The target is a DUF1918 domain-containing protein from Kitasatospora.

Target sequence: MSTPPRFALGDRVRTRIHLTSADWHPEQPDIPAGSLGTIDHIHPSGTRYGVMLDASVDRLSASMDADEIEAAGEGR

Starting nanobody, numbered sequentially along the chain: QVQLQESGGGLVQPGGSLRLSCAASGRTYRRVDMGWFRQAPGKGREFVASISFSGKNTDYTDSVKGRFTISRDNAKNTMYLQMNNLKPEDTATYYCAREELPADAPPGEIYYHWGQGTQVTVSS

All structures here are computed, and every statement about binding is inferred from them rather than measured.

The first step makes the substitution F53P in CDR2, and predicted binding is improved. The binder's Phe53 only grazes target Asp23, whereas Pro53 rests against Ser63 in a target strand. The compact ring probably fits this spot better, and proline may also stiffen the loop. This variant becomes the current lead.

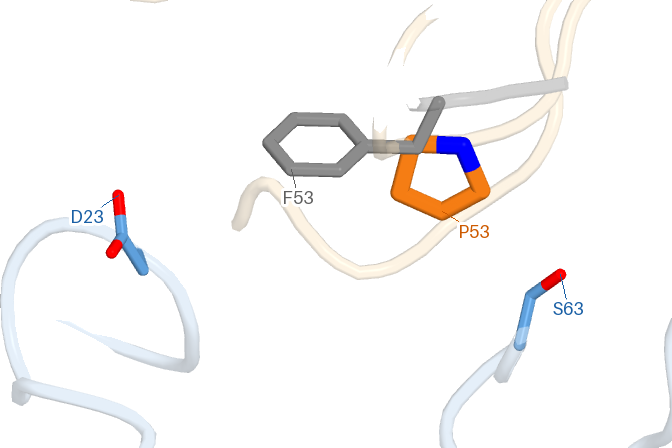
F53P near target Asp23 and Ser63, with the old side chain in gray, the new one in orange and target residues in blue. Here and below, any dashes link polar atoms that lie close in one sampled model; some don't hold up in repeat predictions, and the text doesn't count them.

Step 2 combines N57Y in CDR2 with L101I in CDR3, and predicted binding is greatly reduced. Tyr57 lies against target Thr47 and Asp65 but lacks the hydrogen bond that Asn57 makes to Asp65. Ile101 still meets target His41 and Ser61, yet loses the backbone pairing with Ser61, perhaps because it branches closer to the main chain. Binder Ser52 also gives up its hydrogen bond to Asp65. Either substitution could be responsible, and neither is kept.

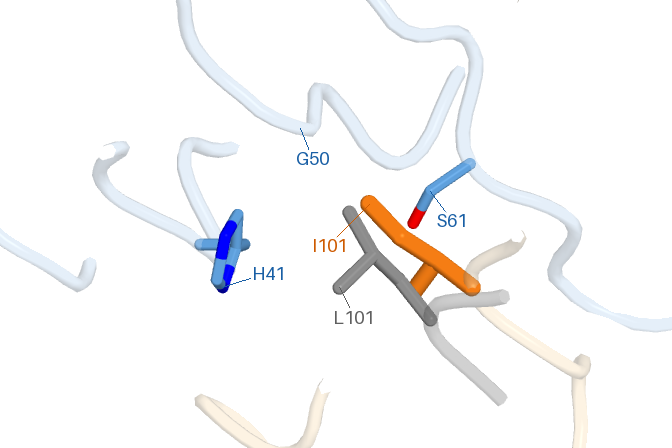
L101I beside target His41, Gly50 and Ser61.

With R27I and Y29L in CDR1, step 3 sharply reduces predicted binding. In the current lead, Arg27 forms a salt bridge with target Glu27, and Tyr29 lies against target His25, Pro26 and Leu60. The aliphatic replacements supply neither a charge nor a polar group, which may matter along this loop. The variant cannot be placed reliably on the target, so its new contacts are unknown.

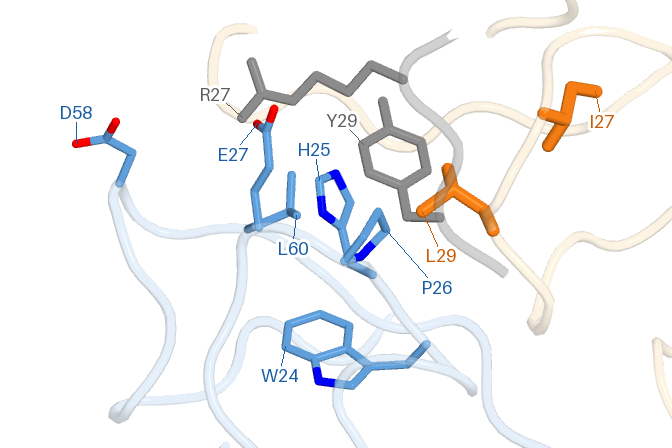
R27I and Y29L near target Trp24, His25, Pro26, Glu27 and Leu60.

Step 4 pairs R27A with the CDR3 substitution P102E, and predicted binding is reduced. Ala27 makes no lasting contact in place of the salt bridge to target Glu27, while Glu102, like the proline before it, only skims target Leu60. Binder Leu101 and Ala103 lose their backbone bonds to target Ser61 and Arg59, although Gly108 gains one to target Asp40. Removing the proline may have rearranged CDR3, but that effect cannot be separated from the lost charge pair. The current lead stands.

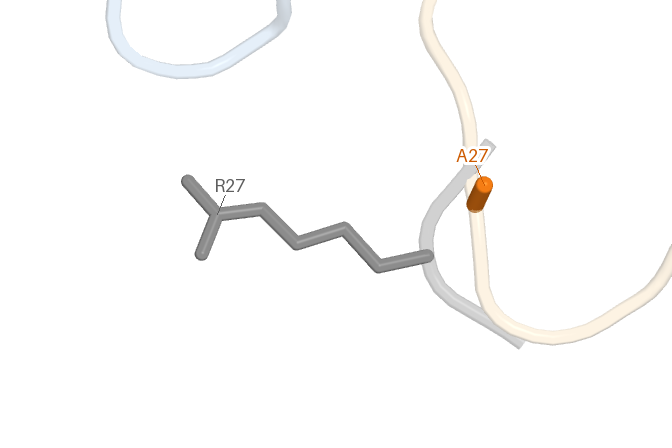
R27A, with the old binder laid onto the new pose and no target residue close enough to be drawn.

Y29F, D33I, N57D and A103T enter together in step 5, where predicted binding is strongly reduced. No dependable complex emerges, so only the old contacts offer clues. Binder Asp33 forms a salt bridge with target Arg48 and a hydrogen bond with Ser63, both beyond isoleucine's chemistry. Asp57 would bring a negative charge toward target Asp65. Phe29 drops the tyrosine hydroxyl, and Thr103 adds branching where the binder's backbone pairs with target Arg59. All are discarded.

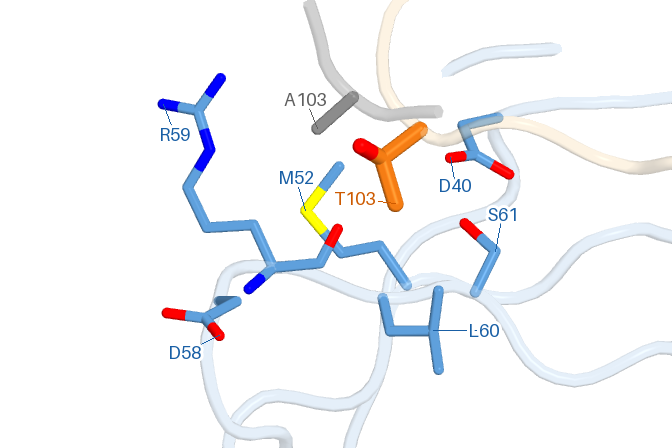
A103T beside target Met52, Asp58, Arg59 and Leu60.

Step 6 introduces R31Q, D33N, I51M and N57G. Predicted binding is again much reduced, and the binder finds no well-defined position. Its Arg31 normally lies along target Leu19, Trp24 and Ala62, bonds to the Ser63 backbone and pairs with Glu68. Glutamine is shorter and neutral, and Asn33 likewise cannot form a salt bridge with target Arg48. Gly57 has no side chain to reach target Asp65, while Ile51 has little contact to lose. The lost charges are plausible causes, though none is tested alone.

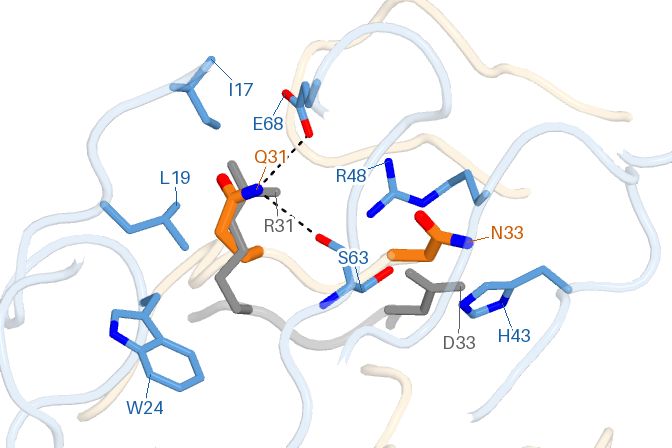
R31Q and D33N among target Leu19, Trp24, Arg48, Ser63 and Glu68.

In step 7, T28G, V32I, P53F and A103Y greatly reduce predicted binding and leave the arrangement of the complex uncertain. Binder Thr28 and Val32 merely brush target Pro26 and Ser63, respectively. P53F undoes the first step, and Tyr103 puts a large ring where alanine sits close against target Arg59. Crowding or altered loop shape could explain the result. The current lead still carries F53P alone.

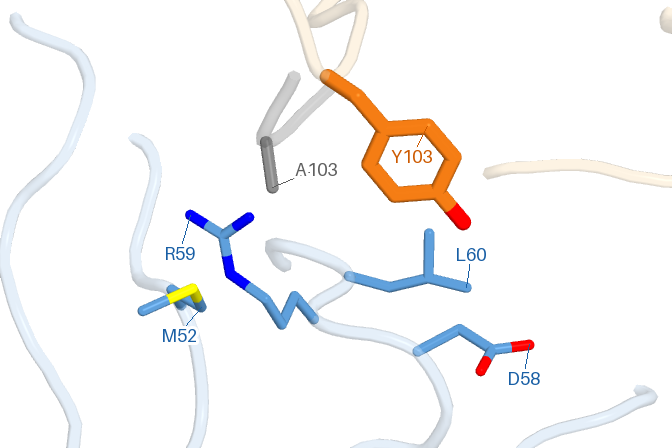
A103Y near target Met52, Asp58, Arg59 and Leu60.

Step 8 tests Y29N, S52T, N57D and D59N, with predicted binding reduced by a wide margin. Asn29 keeps contact with target His25 and bonds to the Ser61 backbone, but no longer covers Pro26 or Leu60. In CDR2, Thr52 loses the hydrogen bond to target Asp65, Asp57 sets a like charge beside that residue, and Asn59 abandons the salt bridge with target Arg48. The set is dropped, and it suggests that CDR2 needs to complement both Arg48 and Asp65.

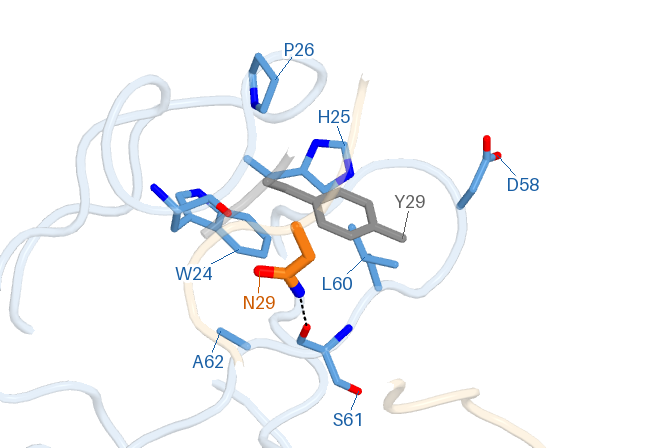
Y29N near target His25, Pro26, Leu60 and Ser61.

Step 9 makes D33T alone in CDR1, and predicted binding is reduced. Thr33 still touches target Arg48 but forms neither the salt bridge to it nor the hydrogen bond to Ser63. New hydrogen bonds, from binder Glu99 to target Ser63 and from the Ser54 backbone to target Asp65, apparently do not compensate. With these neighbors the acidic side chain seems useful, and Asp33 stays.

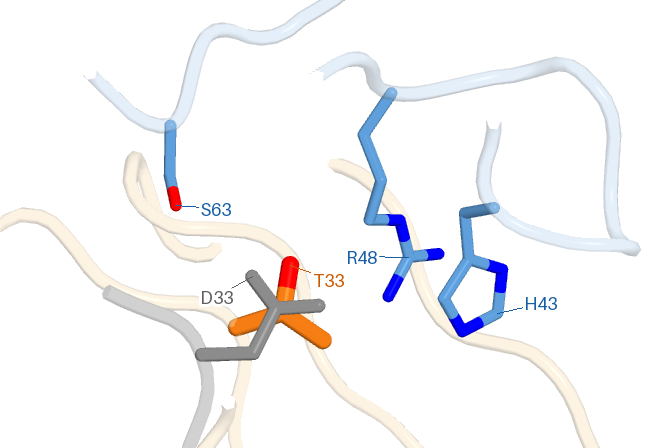
D33T beside target His43, Arg48 and Ser63.

The pair R30K and S50G, in step 10, leaves predicted binding sharply reduced and yields no trustworthy placement. In the current lead, Arg30 lies against Ala22 and Asp23 in a short target helix and bonds to the Ala22 backbone, while Ser50 hydrogen-bonds to target Arg48. Lysine keeps the charge but has a different bonding geometry, and glycine removes the hydroxyl. Either could contribute, and both are set aside.

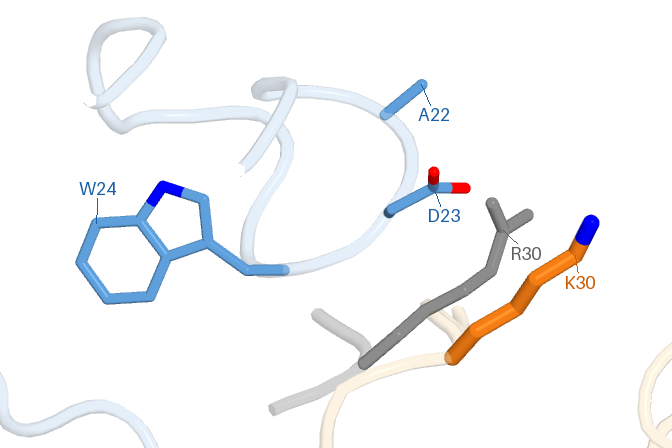
R30K near target Ala22, Asp23 and Trp24.

Step 11 brings in R31W and S52Q, and predicted binding is heavily reduced. Tryptophan could in principle cover target Leu19 and Trp24, but it cannot replace the salt bridge from Arg31 to target Glu68. Glutamine is longer than Ser52, which fits against target Arg48 while bonding to Asp65. Added bulk may be at fault, but the modelled complex is too uncertain to tell. The current lead is retained.

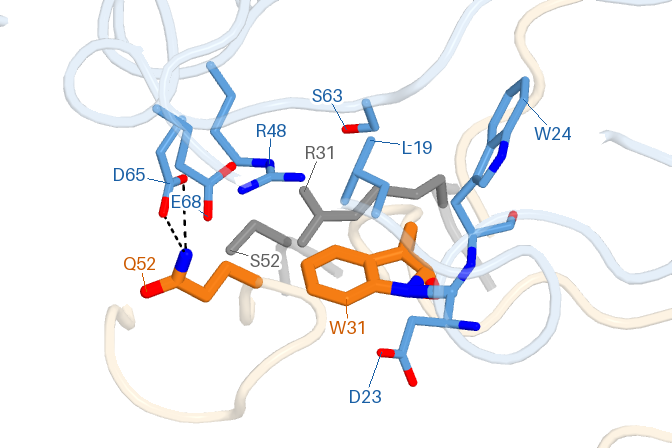
R31W and S52Q among target Leu19, Trp24, Arg48, Asp65 and Glu68.

S50N and N57Q, both in CDR2, make up step 12, and predicted binding is improved. Asn50 preserves the hydrogen bond to target Arg48. Gln57 gives up the hydrogen bond to target Asp65 but lies across Thr47, Arg48 and Asp65, and binder Tyr29 gains contact with target Trp24. A longer, neutral amide may cover this mixed-charge patch better, although the credit cannot be divided between the substitutions. Both join F53P in the current lead.

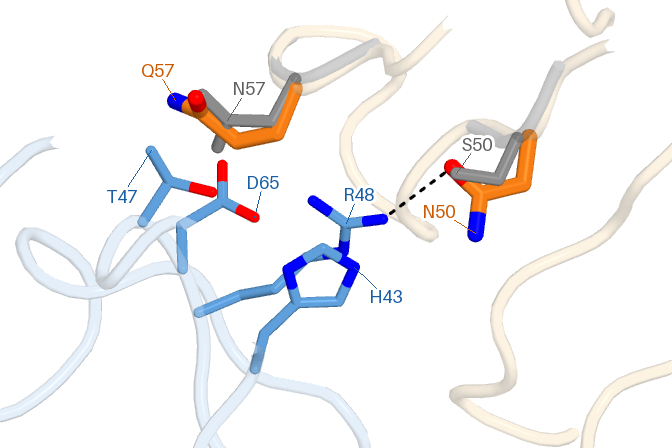
S50N and N57Q near target His43, Thr47, Arg48 and Asp65.

Step 13 tries R30K by itself, which greatly reduces predicted binding. In the current lead, Arg30 now lies against target Trp24 and Leu60 and forms a salt bridge with Asp58. Lys30 keeps Trp24 but turns toward Asp23 and the Ala22 backbone, leaving Leu60 and Asp58 behind. Arginine probably bridges these parts of the target better while the surrounding residues remain as they are, and it is kept.

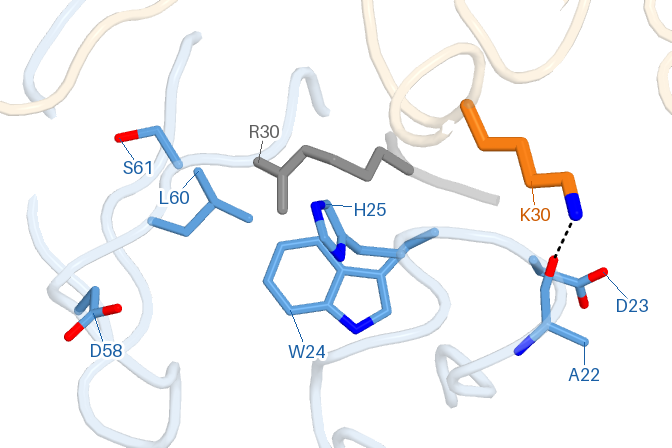
R30K near target Ala22, Asp23, Trp24, Asp58 and Leu60.

For step 14 the substitutions are R30S, K56P, E100K and G108L. Predicted binding is far reduced, with no settled binding mode. Serine is too short to span target Trp24, Leu60 and Asp58 as Arg30 does, and Lys100 reverses the charge of a residue lying on Leu60. Lys56 and Gly108 make only glancing contacts, with target Asp65 and with Asp40 and His41, respectively, but proline and leucine could distort their loops. None is carried forward.

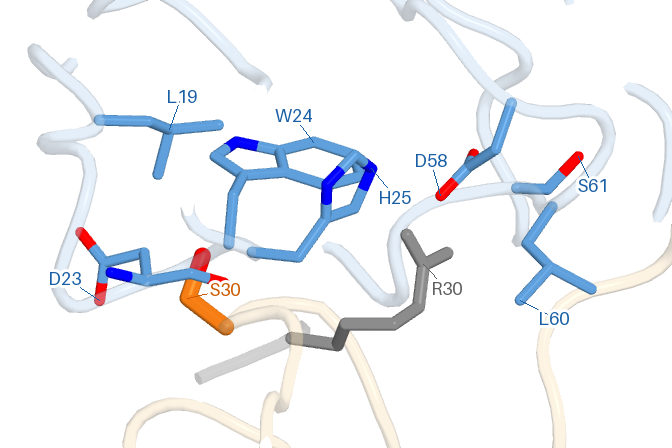
R30S near target Trp24, Asp58 and Leu60, with the variant laid onto the earlier design's pose.

Step 15 applies D33E, Q57N, E100D and A103Y, and predicted binding is strongly reduced. Glu33 keeps the salt bridge with target Arg48 but trades Ser63 for His43. Asn57 hydrogen-bonds to target Asp65 without glutamine's wider coverage, and Asp100 no longer reaches target Leu60. Tyr103 leaves target Met52 and Arg59 for His41, Gly50, Ser61 and Ser63, while binder Arg31 loses its backbone pairing with Ser63. The new contacts seem to come at the cost of established ones, and the variant is dropped.

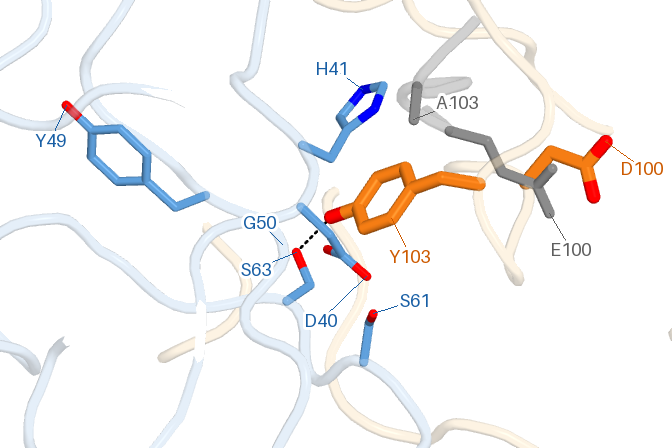
A103Y and E100D near target His41, Gly50, Ser61 and Ser63, with the old binder laid onto the new pose.

Step 16 repeats just Q57N and A103Y, and predicted binding is once more greatly reduced. Asn57 again holds only target Asp65. Tyr103 scarcely reaches target Asp58, forfeiting alanine's contact with Met52 and backbone bond to Arg59, and binder Asn50 loses its bond to target Arg48. This pair is thus enough for a large predicted loss, plausibly because the ring does not fit where alanine sits. The current lead stays in place.

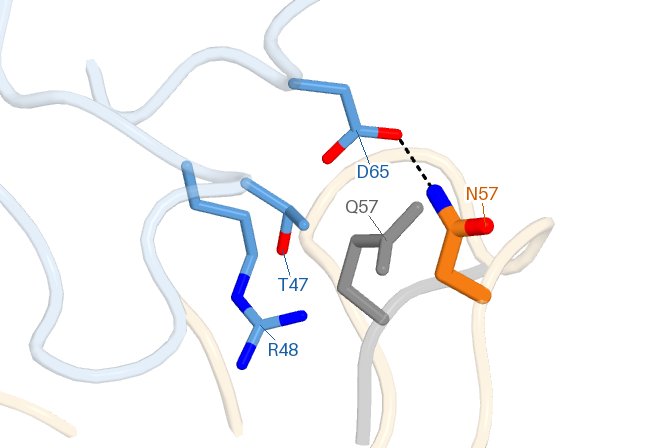
Q57N beside target Thr47, Arg48 and Asp65.

In step 17, Y29R, R30K, D33T and K56R together improve predicted binding. Arg29 moves from tyrosine's place on target Trp24 to Leu60 and bonds to the Ser61 backbone, while Lys30 lies on Trp24 and pairs with its backbone. Arg56 replaces a marginal contact with salt bridges to target Asp67 and Glu68. Thr33 again keeps only nonbonded contact with target Arg48, but binder Val32 now meets target Ser63, and Pro53 extends onto Arg48 and Met64. Since R30K and D33T each reduced predicted binding alone, context evidently matters. Arg29 may take over the role of Arg30 at Leu60, and Arg56 may offset the lost salt bridges. All four enter the current lead.

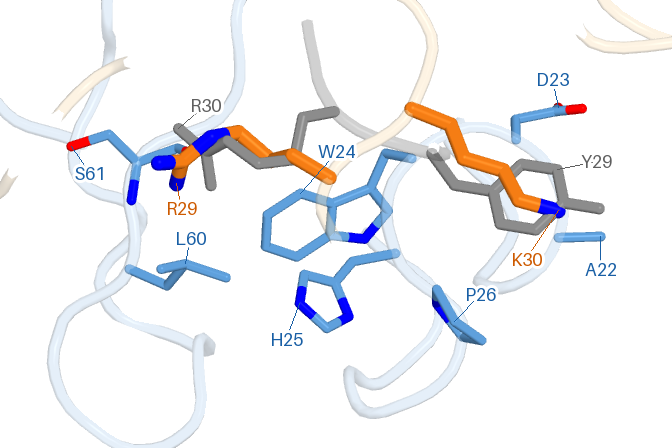
Y29R and R30K near target Trp24, His25, Leu60 and Ser61, with the old binder laid onto the new pose.

Step 18 makes N50S and S52E, and predicted binding is sharply reduced, with no credible pose. Asn50 hydrogen-bonds to target Arg48, as serine did in earlier designs. Glu52 is the likelier cause, since it would put a larger, negative side chain where Ser52 bonds to target Asp65, but it is not tested separately. Neither is adopted.

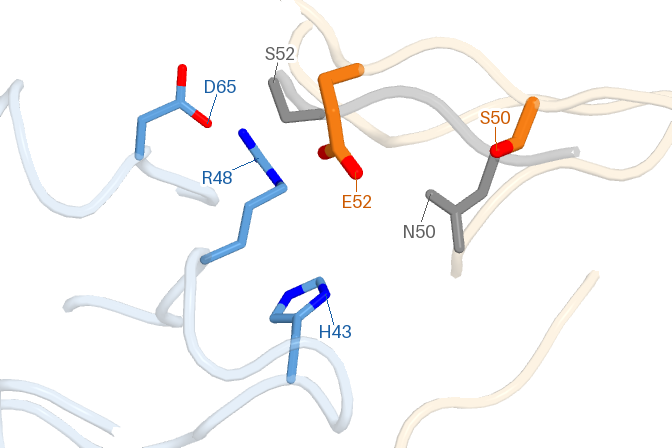
N50S and S52E near target His43, Arg48 and Asp65.

The best design overall is that of step 17, carrying Y29R, R30K, D33T, S50N, F53P, K56R and N57Q. Its predicted binding is greatly improved over the start, and its interface is modelled with confidence.

Final sequence: QVQLQESGGGLVQPGGSLRLSCAASGRTRKRVTMGWFRQAPGKGREFVANISPSGRQTDYTDSVKGRFTISRDNAKNTMYLQMNNLKPEDTATYYCAREELPADAPPGEIYYHWGQGTQVTVSS

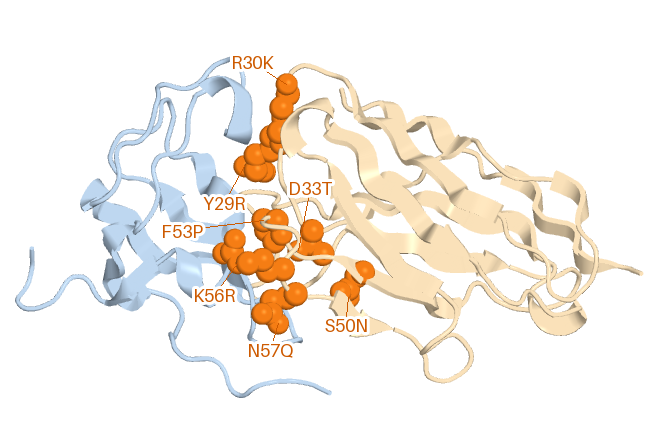
The final complex, with the target in pale blue, the binder in pale orange and side chains that differ from the start as orange spheres.

The predictions favor a binder that holds the target strand from Leu60 to Asp65 while matching the charges around it. In CDR1, that means long, basic side chains: Arg27 for target Glu27, Arg29 and Lys30 together across Leu60 and Trp24, and Arg31 lying on Leu19, bonding to the Ser63 backbone and pairing with Glu68. In CDR2, target Arg48 is met by acidic Asp59 and polar Asn50, Asp65 by the small hydroxyl side chains of Ser52 and Ser54, and Asp67 and Glu68 by Arg56. Compact Pro53 fits against target Ser63, and neutral Gln57 against Thr47. CDR3 adds nonpolar contacts, with Leu101 on target His41 and Ser63, Pro107 on Leu9, and Ile110 on His43 and Pro44.

The predictions disfavor acidic residues facing target Asp65, bulk at binder positions 52 and 103, and loss of the positive charge at 27 or 31, although this evidence comes from combined substitutions. They also disfavor R30K or D33T alone, since these are favored only as part of the set that includes Arg29 and Arg56.